Interviewer: The target is a cupin type-2 domain-containing protein from Bacillota: MIIVNADLVQSDNRPAVLLKTLFSEKDLDGGRAKFGVITIPPKTRVPLHGMGSHEEDEYSIVIKGSIIAGSNHQEYRMNVGDASLIPAGEEHWAYNDGDEECQIVWVLVKR

The starting binder is a nanobody, numbered sequentially: EVQLVESGGGVVQPGGSLRLSCVASRIILSLRIMAWYRQTPGNQRDWLATILRNGETLYADSVKGRFTVSRDNAKNTVYLQMNSLRPEDTALYYCRDFNRSYWGQGTLVTVSS

The two are predicted to dock like this:
């Protein structure tokens, strides 16, 4: 069993969000997943411009605050306890339109 | 250990201005997402403004156009310039490092009519 405290993990260098990878593929022999937490400050869009996408499937759940998630020209309000599945290659964005930070646990799974 | 120290609070008349400072030790503020909050007794802390790593700034609607957040990398200091102050701006003001969820001790601003 491998244990990590998220408060002790340094975020990456993204300009607008705190993206913390807690576990990666390298933590297991034959590993296929990344697991982490993202913190999105108030009034902040992810990405700052355009759309994001990646080759992994993304599973996520909101654990604090709320977020507007967008994909395929549709928008969804996600509150604490709401989960999403974004298939590999699907373009997406998120916007924290509130005055509270939003925290999301995410998993990226290689196909 | 990381410390954030706010200063610059005080008593001002309505319509006045103050500049708050947040000085950090043992962290480089230009590498952080930094924010200002305020709190009145019995209430939760309210978010006011954020300065992103790339220098872009974001504001709560209640202070937009009156408050400006800025950063001086040479002094490792984040500022909150508060203009056109109102009695409802009376609060304890905090700075915060989002990277580690550290909070300062707060600096008191009183706007008296």
């Amino acid at each position: 069993m491998i244990i990590v405290n998220a408060d002790l993990v340094q975020s990456d260098n993204r300009p607008a969000v705190l993206l913390k990878t807690l576990f990666s593929e390298k933590d297991l022999d034959g590993g296929r997943a990344k697991f982490g937490v993202i913190t999105i400050p108030p009034k902040t869009r992810v990405p700052l411009h355009g759309m994001g996408s990646h080759e992994e499937d993304e599973y996520s759940i909101v654990i604090k605050g709320s977020i507007i998630a967008g994909s395929n020209h549709q928008e969804y309000r996600m509150n604490v306890g709401d989960a999403s599945l974004i298939p590999a290659g699907e373009e997406h964005w998120a916007y924290n339109d509130g005055d509270e930070e939003c925290q999301i646990v995410w998993v990226l799974v290689k196909r | 250990e990381v410390q954030l120290v706010e200063s610059g609070g005080g008593v001002v008349q309505p319509g006045g201005s103050l500049r708050l400072s947040c000085v950090a030790s043992r962290i480089i503020l230009s590498l952080r997402i930094m924010a200002w909050y305020r709190q009145t007794p019995g209430n939760q802390r309210d978010w006011l403004a954020t300065i992103l790593r790339n220098g872009e700034t974001l504001y709560a609607d209640s202070v937009k156009g009156r408050f400006t957040v800025s950063r001086d990398n040479a002094k490792n200091t984040v500022y909150l310039q508060m203009n056109s102050l109102r009695p409802e701006d009376t609060a304890l003001y905090y700075c915060r490092d989002f990277n580690r969820s550290y909070w300062g001790q707060g600096t008191l601003v009183t706007v008296s009519s």

All structures and binding effects here are computed, not measured.

In the first round, binder Arg53 in CDR2 hydrogen-bonds to target Ser11 and the backbone of Arg14, Pro15 and Val17, while binder Asn54 rests against Pro15. How do p.Arg53Asn and p.Asn54Arg together affect binding strength?

Designer: Predicted strength drops sharply, and no reliable pose emerges. Moving the arginine along may break its network, but neither swap is isolated.

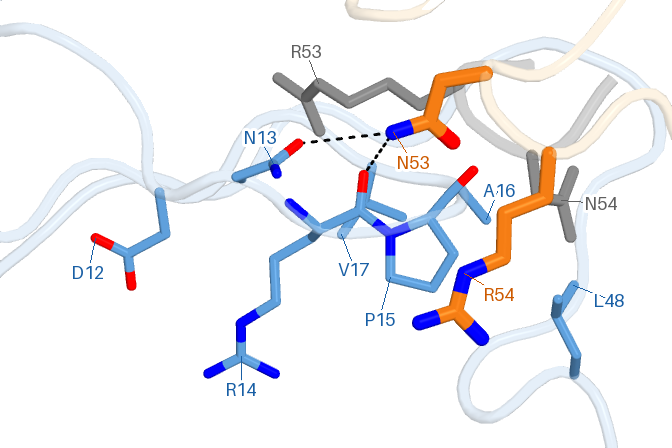
The p.Arg53Asn and p.Asn54Arg sites by target Asp12 to Val17, with old side chains gray, new ones orange and target residues blue. Here and below, any dashes link polar atoms that lie close in one sampled model; only those that persist from model to model count as bonds in the text.

Interviewer: If we change that same arginine alone, with p.Arg53Gln, do we lose affinity?

Designer: Yes, predicted affinity falls. Glutamine bonds to the backbone of target Arg14 and Ala16 but misses Ser11 and Val17, probably lacking arginine's reach and multiple hydrogen-bond donors.

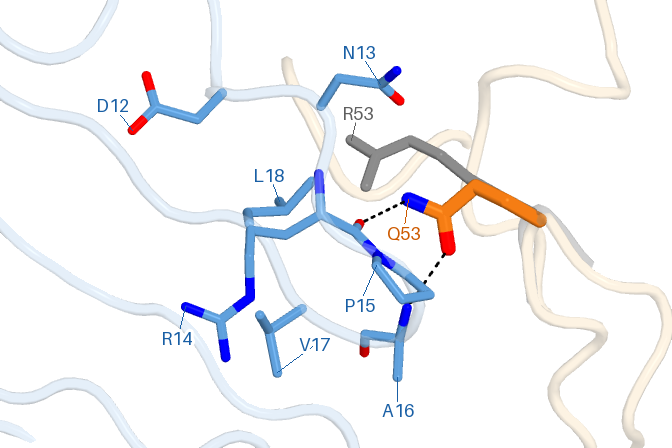
The p.Arg53Gln site beside target Asp12 to Leu18.

Interviewer: Binder Phe98 in CDR3 lies against target Leu18, Pro41 and Pro42. What does p.Phe98Ala do to affinity?

Designer: It greatly reduces it in the prediction, leaving no dependable pose. A methyl group presumably cannot cover that hydrophobic patch.

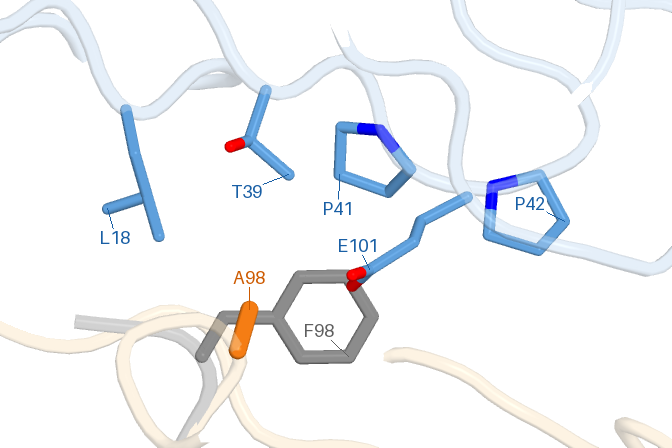
The p.Phe98Ala site with target Leu18, Pro41 and Pro42.

Interviewer: Binder Ile33 in CDR1 contacts target Ala16, Val17, Leu18 and Pro41. What is the impact of p.Ile33Tyr?

Designer: Modelled binding weakens severely, with no convincing placement. The ring may be too bulky here.

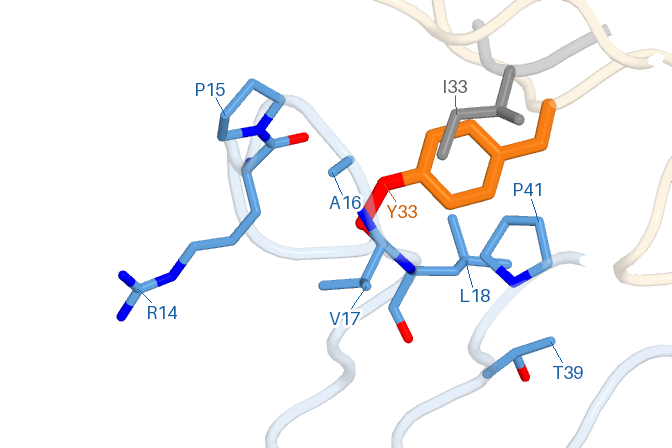
The p.Ile33Tyr site with target Ala16, Val17, Leu18 and Pro41.

Interviewer: Binder Leu58 in CDR2 touches target Thr44. Does p.Leu58Lys cost affinity?

Designer: No, we gain predicted affinity, and this becomes the template, the design we build on. Lysine lies along target Lys43 and bonds to its backbone, so a flexible polar side chain seems to suit this spot.

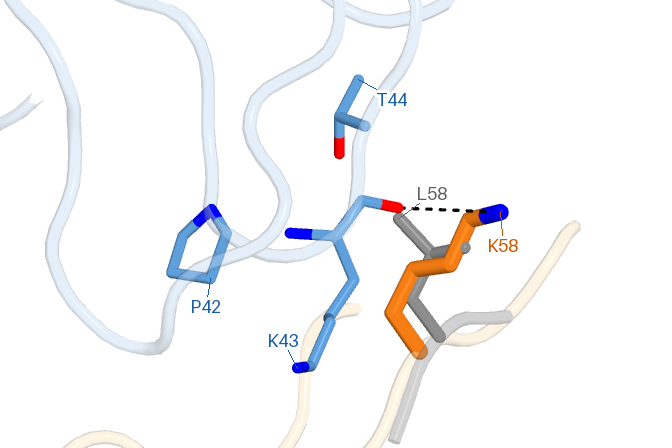
The p.Leu58Lys site with target Pro42, Lys43 and Thr44.

Interviewer: Binder Asn99 in CDR3 meets target Leu18, and its backbone bonds to Lys20. What does p.Asn99Met do?

Designer: It lowers expected affinity. Methionine only grazes target Ser11, Leu18 and Lys20, suggesting that hydrophobic length is a poor substitute for an amide.

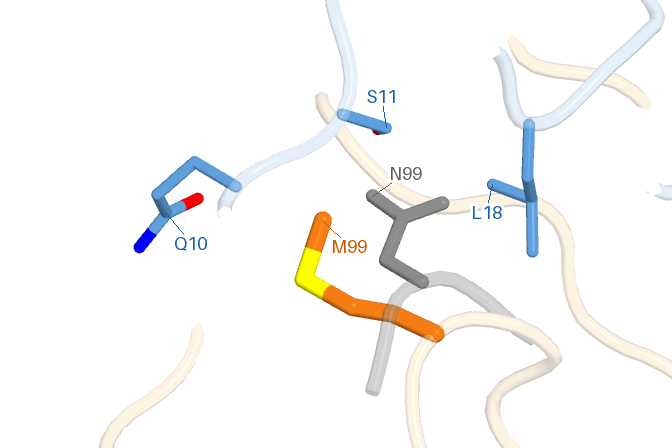
The p.Asn99Met site with target Gln10, Ser11 and Leu18.

Interviewer: That asparagine remains, and binder Ile33 touches target Ala16, Val17 and Pro41. How do p.Ile33Val and p.Asn99Gln affect binding?

Designer: Predicted strength is about the same, so the template stays. Glutamine adds bonds to target Val9 and Ser11, and binder Ser101 reaches target Asp7. But valine contacts only Leu18, and binder Lys58 loses its backbone bond. Gains and losses may cancel.

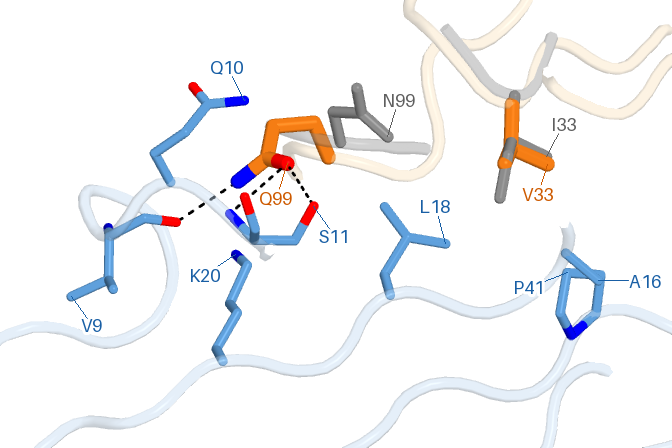
The p.Ile33Val and p.Asn99Gln sites with target Val9, Ser11, Ala16 and Leu18.

Interviewer: Binder Asn54 leans on target Pro15. Do we lose affinity with p.Asn54Tyr?

Designer: Yes, heavily in the prediction, and the pose becomes uncertain. This CDR2 position may not accommodate a large ring.

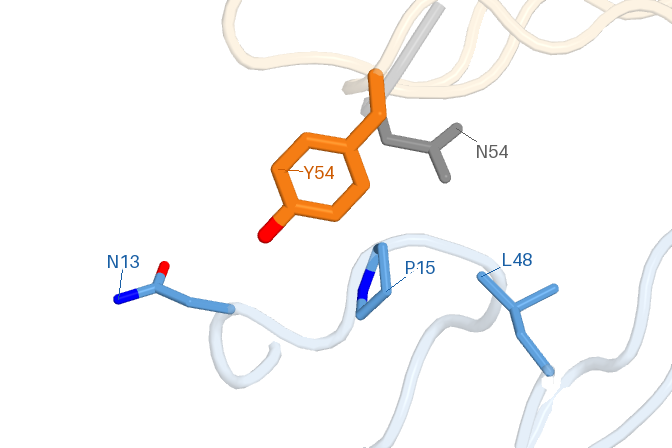
The p.Asn54Tyr variant laid onto the earlier pose, near target Asn13, Pro15 and Leu48.

Interviewer: Binder Arg53 holds the target's Ser11 to Val17 loop, while nearby binder Tyr59 brushes target Lys43. What do p.Arg53Leu and p.Tyr59Gly do?

Designer: They reduce computed affinity. Leucine retains only the Pro15 contacts and Lys58 loses its bond, though binder Asp61 gains a salt bridge to target Lys43. Losing arginine's donors is a plausible cause, but glycine could contribute.

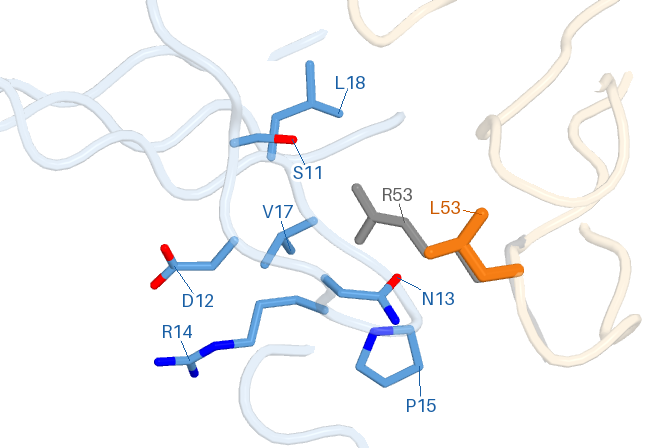
The p.Arg53Leu site with target Ser11 to Pro15, Val17 and Leu18.

Interviewer: Binder Leu52 in CDR2 contacts target Ala16, and binder Arg100 in CDR3 contacts target Leu8. What is the impact of p.Leu52Ile with p.Arg100Thr?

Designer: Predicted binding strengthens, and both enter the template. Isoleucine covers Pro15 as well as Ala16, while threonine skims target Asp7. Binder Arg53, Phe98 and Asn99 add contacts, although Asn54 eases off Pro15. The fit may be snugger, but neither swap can take sole credit.

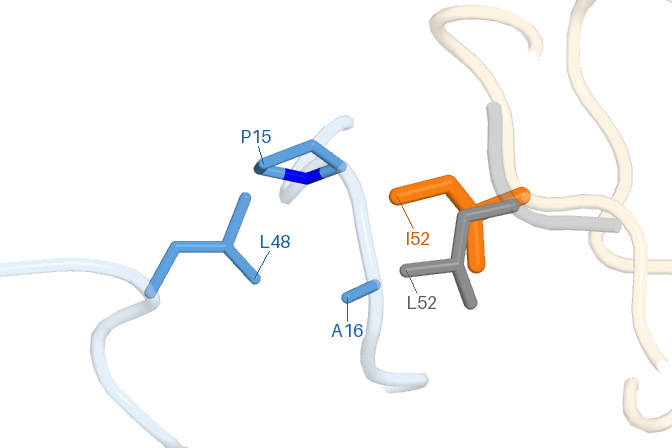
The p.Leu52Ile site with target Pro15, Ala16 and Leu48.

Interviewer: Binder Arg53 now also reaches target Asp12 and Asn13. If we make p.Arg53Thr, do we lose affinity?

Designer: Yes, predicted affinity plunges. Threonine keeps only the Pro15 contacts, and binder Ile33 and Phe98 leave target Leu18. It is probably too short to span the loop.

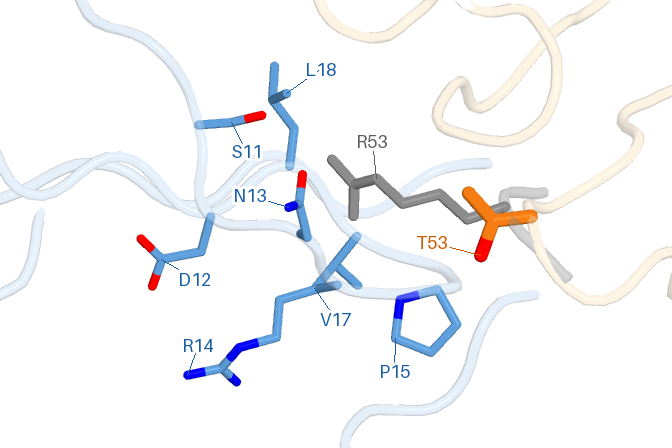
The p.Arg53Thr site with target Ser11 to Pro15, Val17 and Leu18.

Interviewer: Binder Ile52 sits on target Pro15 and Ala16, and binder Glu56 in CDR2 grazes target Leu48. What do p.Ile52Arg and p.Glu56Ile do?

Designer: They cut modelled affinity drastically, with no trustworthy pose. A long, charged residue may fit that nonpolar patch badly, though the swaps are not separated.

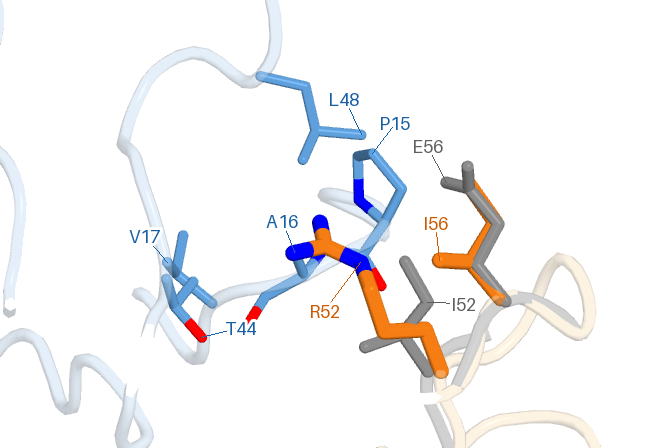
The p.Ile52Arg and p.Glu56Ile variant laid onto the earlier pose, near target Pro15, Ala16 and Leu48.

Interviewer: Binder Arg96 in CDR3 forms a salt bridge with target Glu101, close to target Lys64's like charge. Binder Asn99 bonds to target Val9, Ser11 and Lys20. How do p.Arg96Ser and p.Asn99Asp affect binding?

Designer: Predicted strength decreases greatly, and no pose is secure. Serine cannot form the salt bridge and aspartate lacks the amide's donor, so either could be responsible.

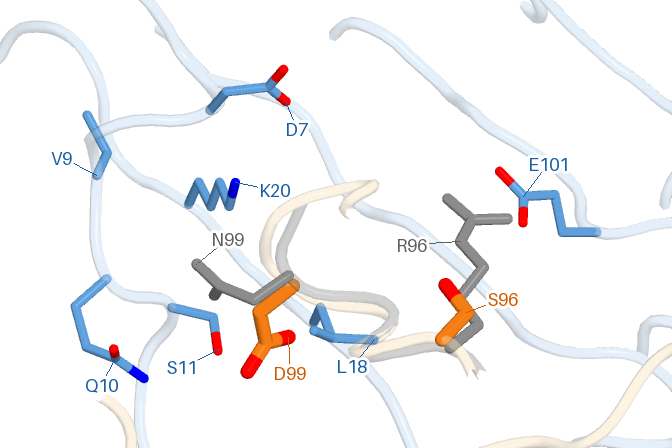
The p.Arg96Ser and p.Asn99Asp variant laid onto the earlier pose, near target Val9, Ser11, Lys20 and Glu101.

Interviewer: Binder Arg32 in CDR1 brushes target Gln10, and binder Ser101 in CDR3 bonds to target Asp7. Do p.Arg32His and p.Ser101Asn cost affinity?

Designer: No, expected affinity is roughly kept, and the template stands. Neither new residue holds a steady contact, so the old ones appear dispensable in this combination.

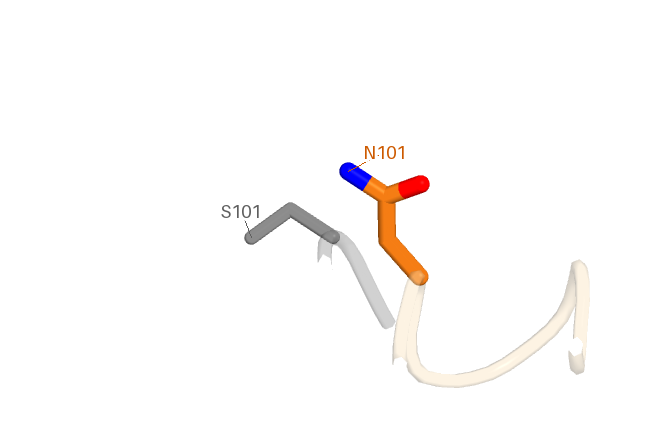
The p.Ser101Asn site, with the old binder laid onto the new pose and no target residue close enough to draw.

Interviewer: Binder Ile33 now contacts target Ala16, Val17 and Leu18. What does p.Ile33Phe do?

Designer: It reduces predicted affinity steeply. The ring adds target Pro15 and Pro41, but binder Ile52 loses its packing and Arg53 its backbone bond to Pro15. As with tyrosine, bulk seems to disrupt the fit.

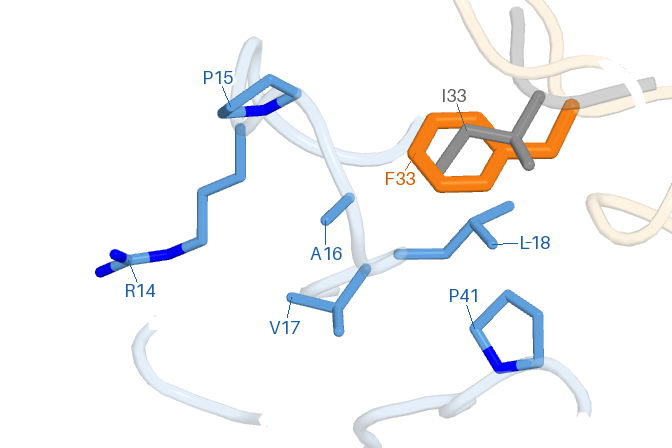
The p.Ile33Phe site with target Arg14 to Leu18 and Pro41.

Interviewer: Binder Ser101 bonds to target Asp7 through both side chain and backbone. What is the impact of p.Ser101Gly?

Designer: Computed binding becomes far weaker. The Asp7 contact goes, and binder Arg53 releases target Ser11, Asp12 and Val17. The asparagine variant also lacked Asp7 without a penalty, so glycine's flexibility may be unsettling CDR3.

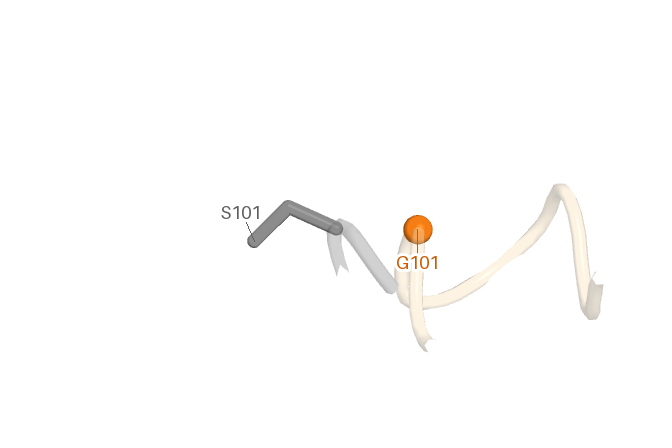
The p.Ser101Gly site, with the old binder laid onto the new pose and no target residue close enough to draw.

Interviewer: Binder Ile28 in CDR1 has no steady target contact. Do we lose affinity with p.Ile28Pro?

Designer: No, predicted affinity rises, and proline joins the template. It makes no lasting contact either, though binder Asn99 now touches target Gln10. The contacts hardly explain the gain; proline might stiffen CDR1.

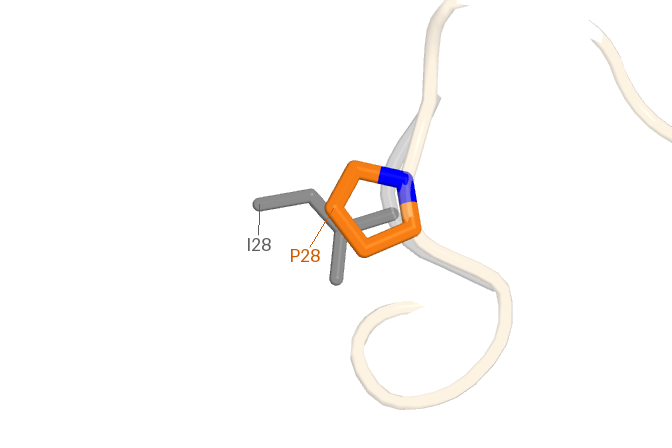
The p.Ile28Pro site, with no target residue close enough to draw.

Interviewer: Binder Asn54 now only skims target Pro15 and Leu48. What does p.Asn54Leu do?

Designer: It reduces expected affinity, so asparagine stays. Leucine settles against Pro15, while binder Arg96 sits near target Lys64's like charge. Given the tyrosine result, this position may prefer something small and polar.

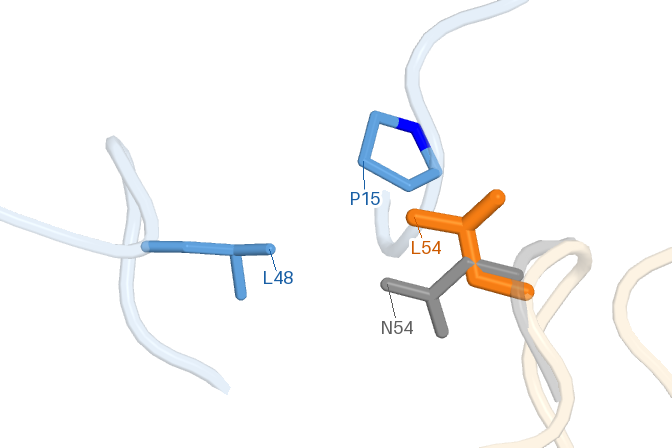
The p.Asn54Leu site with target Pro15 and Leu48.

Interviewer: Which design is best overall?

Designer: The one carrying p.Ile28Pro, p.Leu52Ile, p.Leu58Lys and p.Arg100Thr, predicted to bind far better than the start: EVQLVESGGGVVQPGGSLRLSCVASRIPLSLRIMAWYRQTPGNQRDWLATIIRNGETKYADSVKGRFTVSRDNAKNTVYLQMNSLRPEDTALYYCRDFNTSYWGQGTLVTVSS

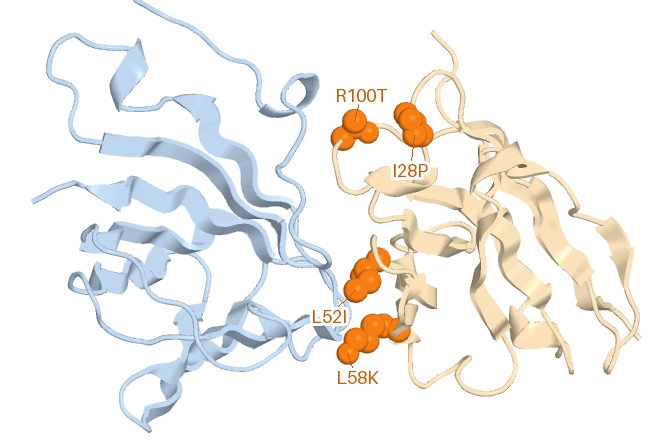
The final complex, with target pale blue, binder pale orange and changed side chains as orange spheres.

Interviewer: What does this target want from a binder?

Designer: The predictions favor arginine at binder position 53, bonding along the target's Ser11 to Val17 loop, and an amide at 99 for target Val9 and Ser11. The hydrophobic surface from Pro15 to Leu18, with Pro41 and Pro42, suits branched aliphatic residues at binder 33 and 52 and phenylalanine at 98.

Around these, the favored design has Lys58 against target Lys43, Ser101 bonding to target Asp7, Arg96 paired with target Glu101, and Pro28 away from the interface. Framework Trp47 covers target Pro42, Lys43 and Asp99, though it is never varied.

On the binder, the predictions argue against aromatic rings at 33, larger hydrophobic residues at 54, methionine at 99, glycine at 101, and shortening Arg53 or Phe98.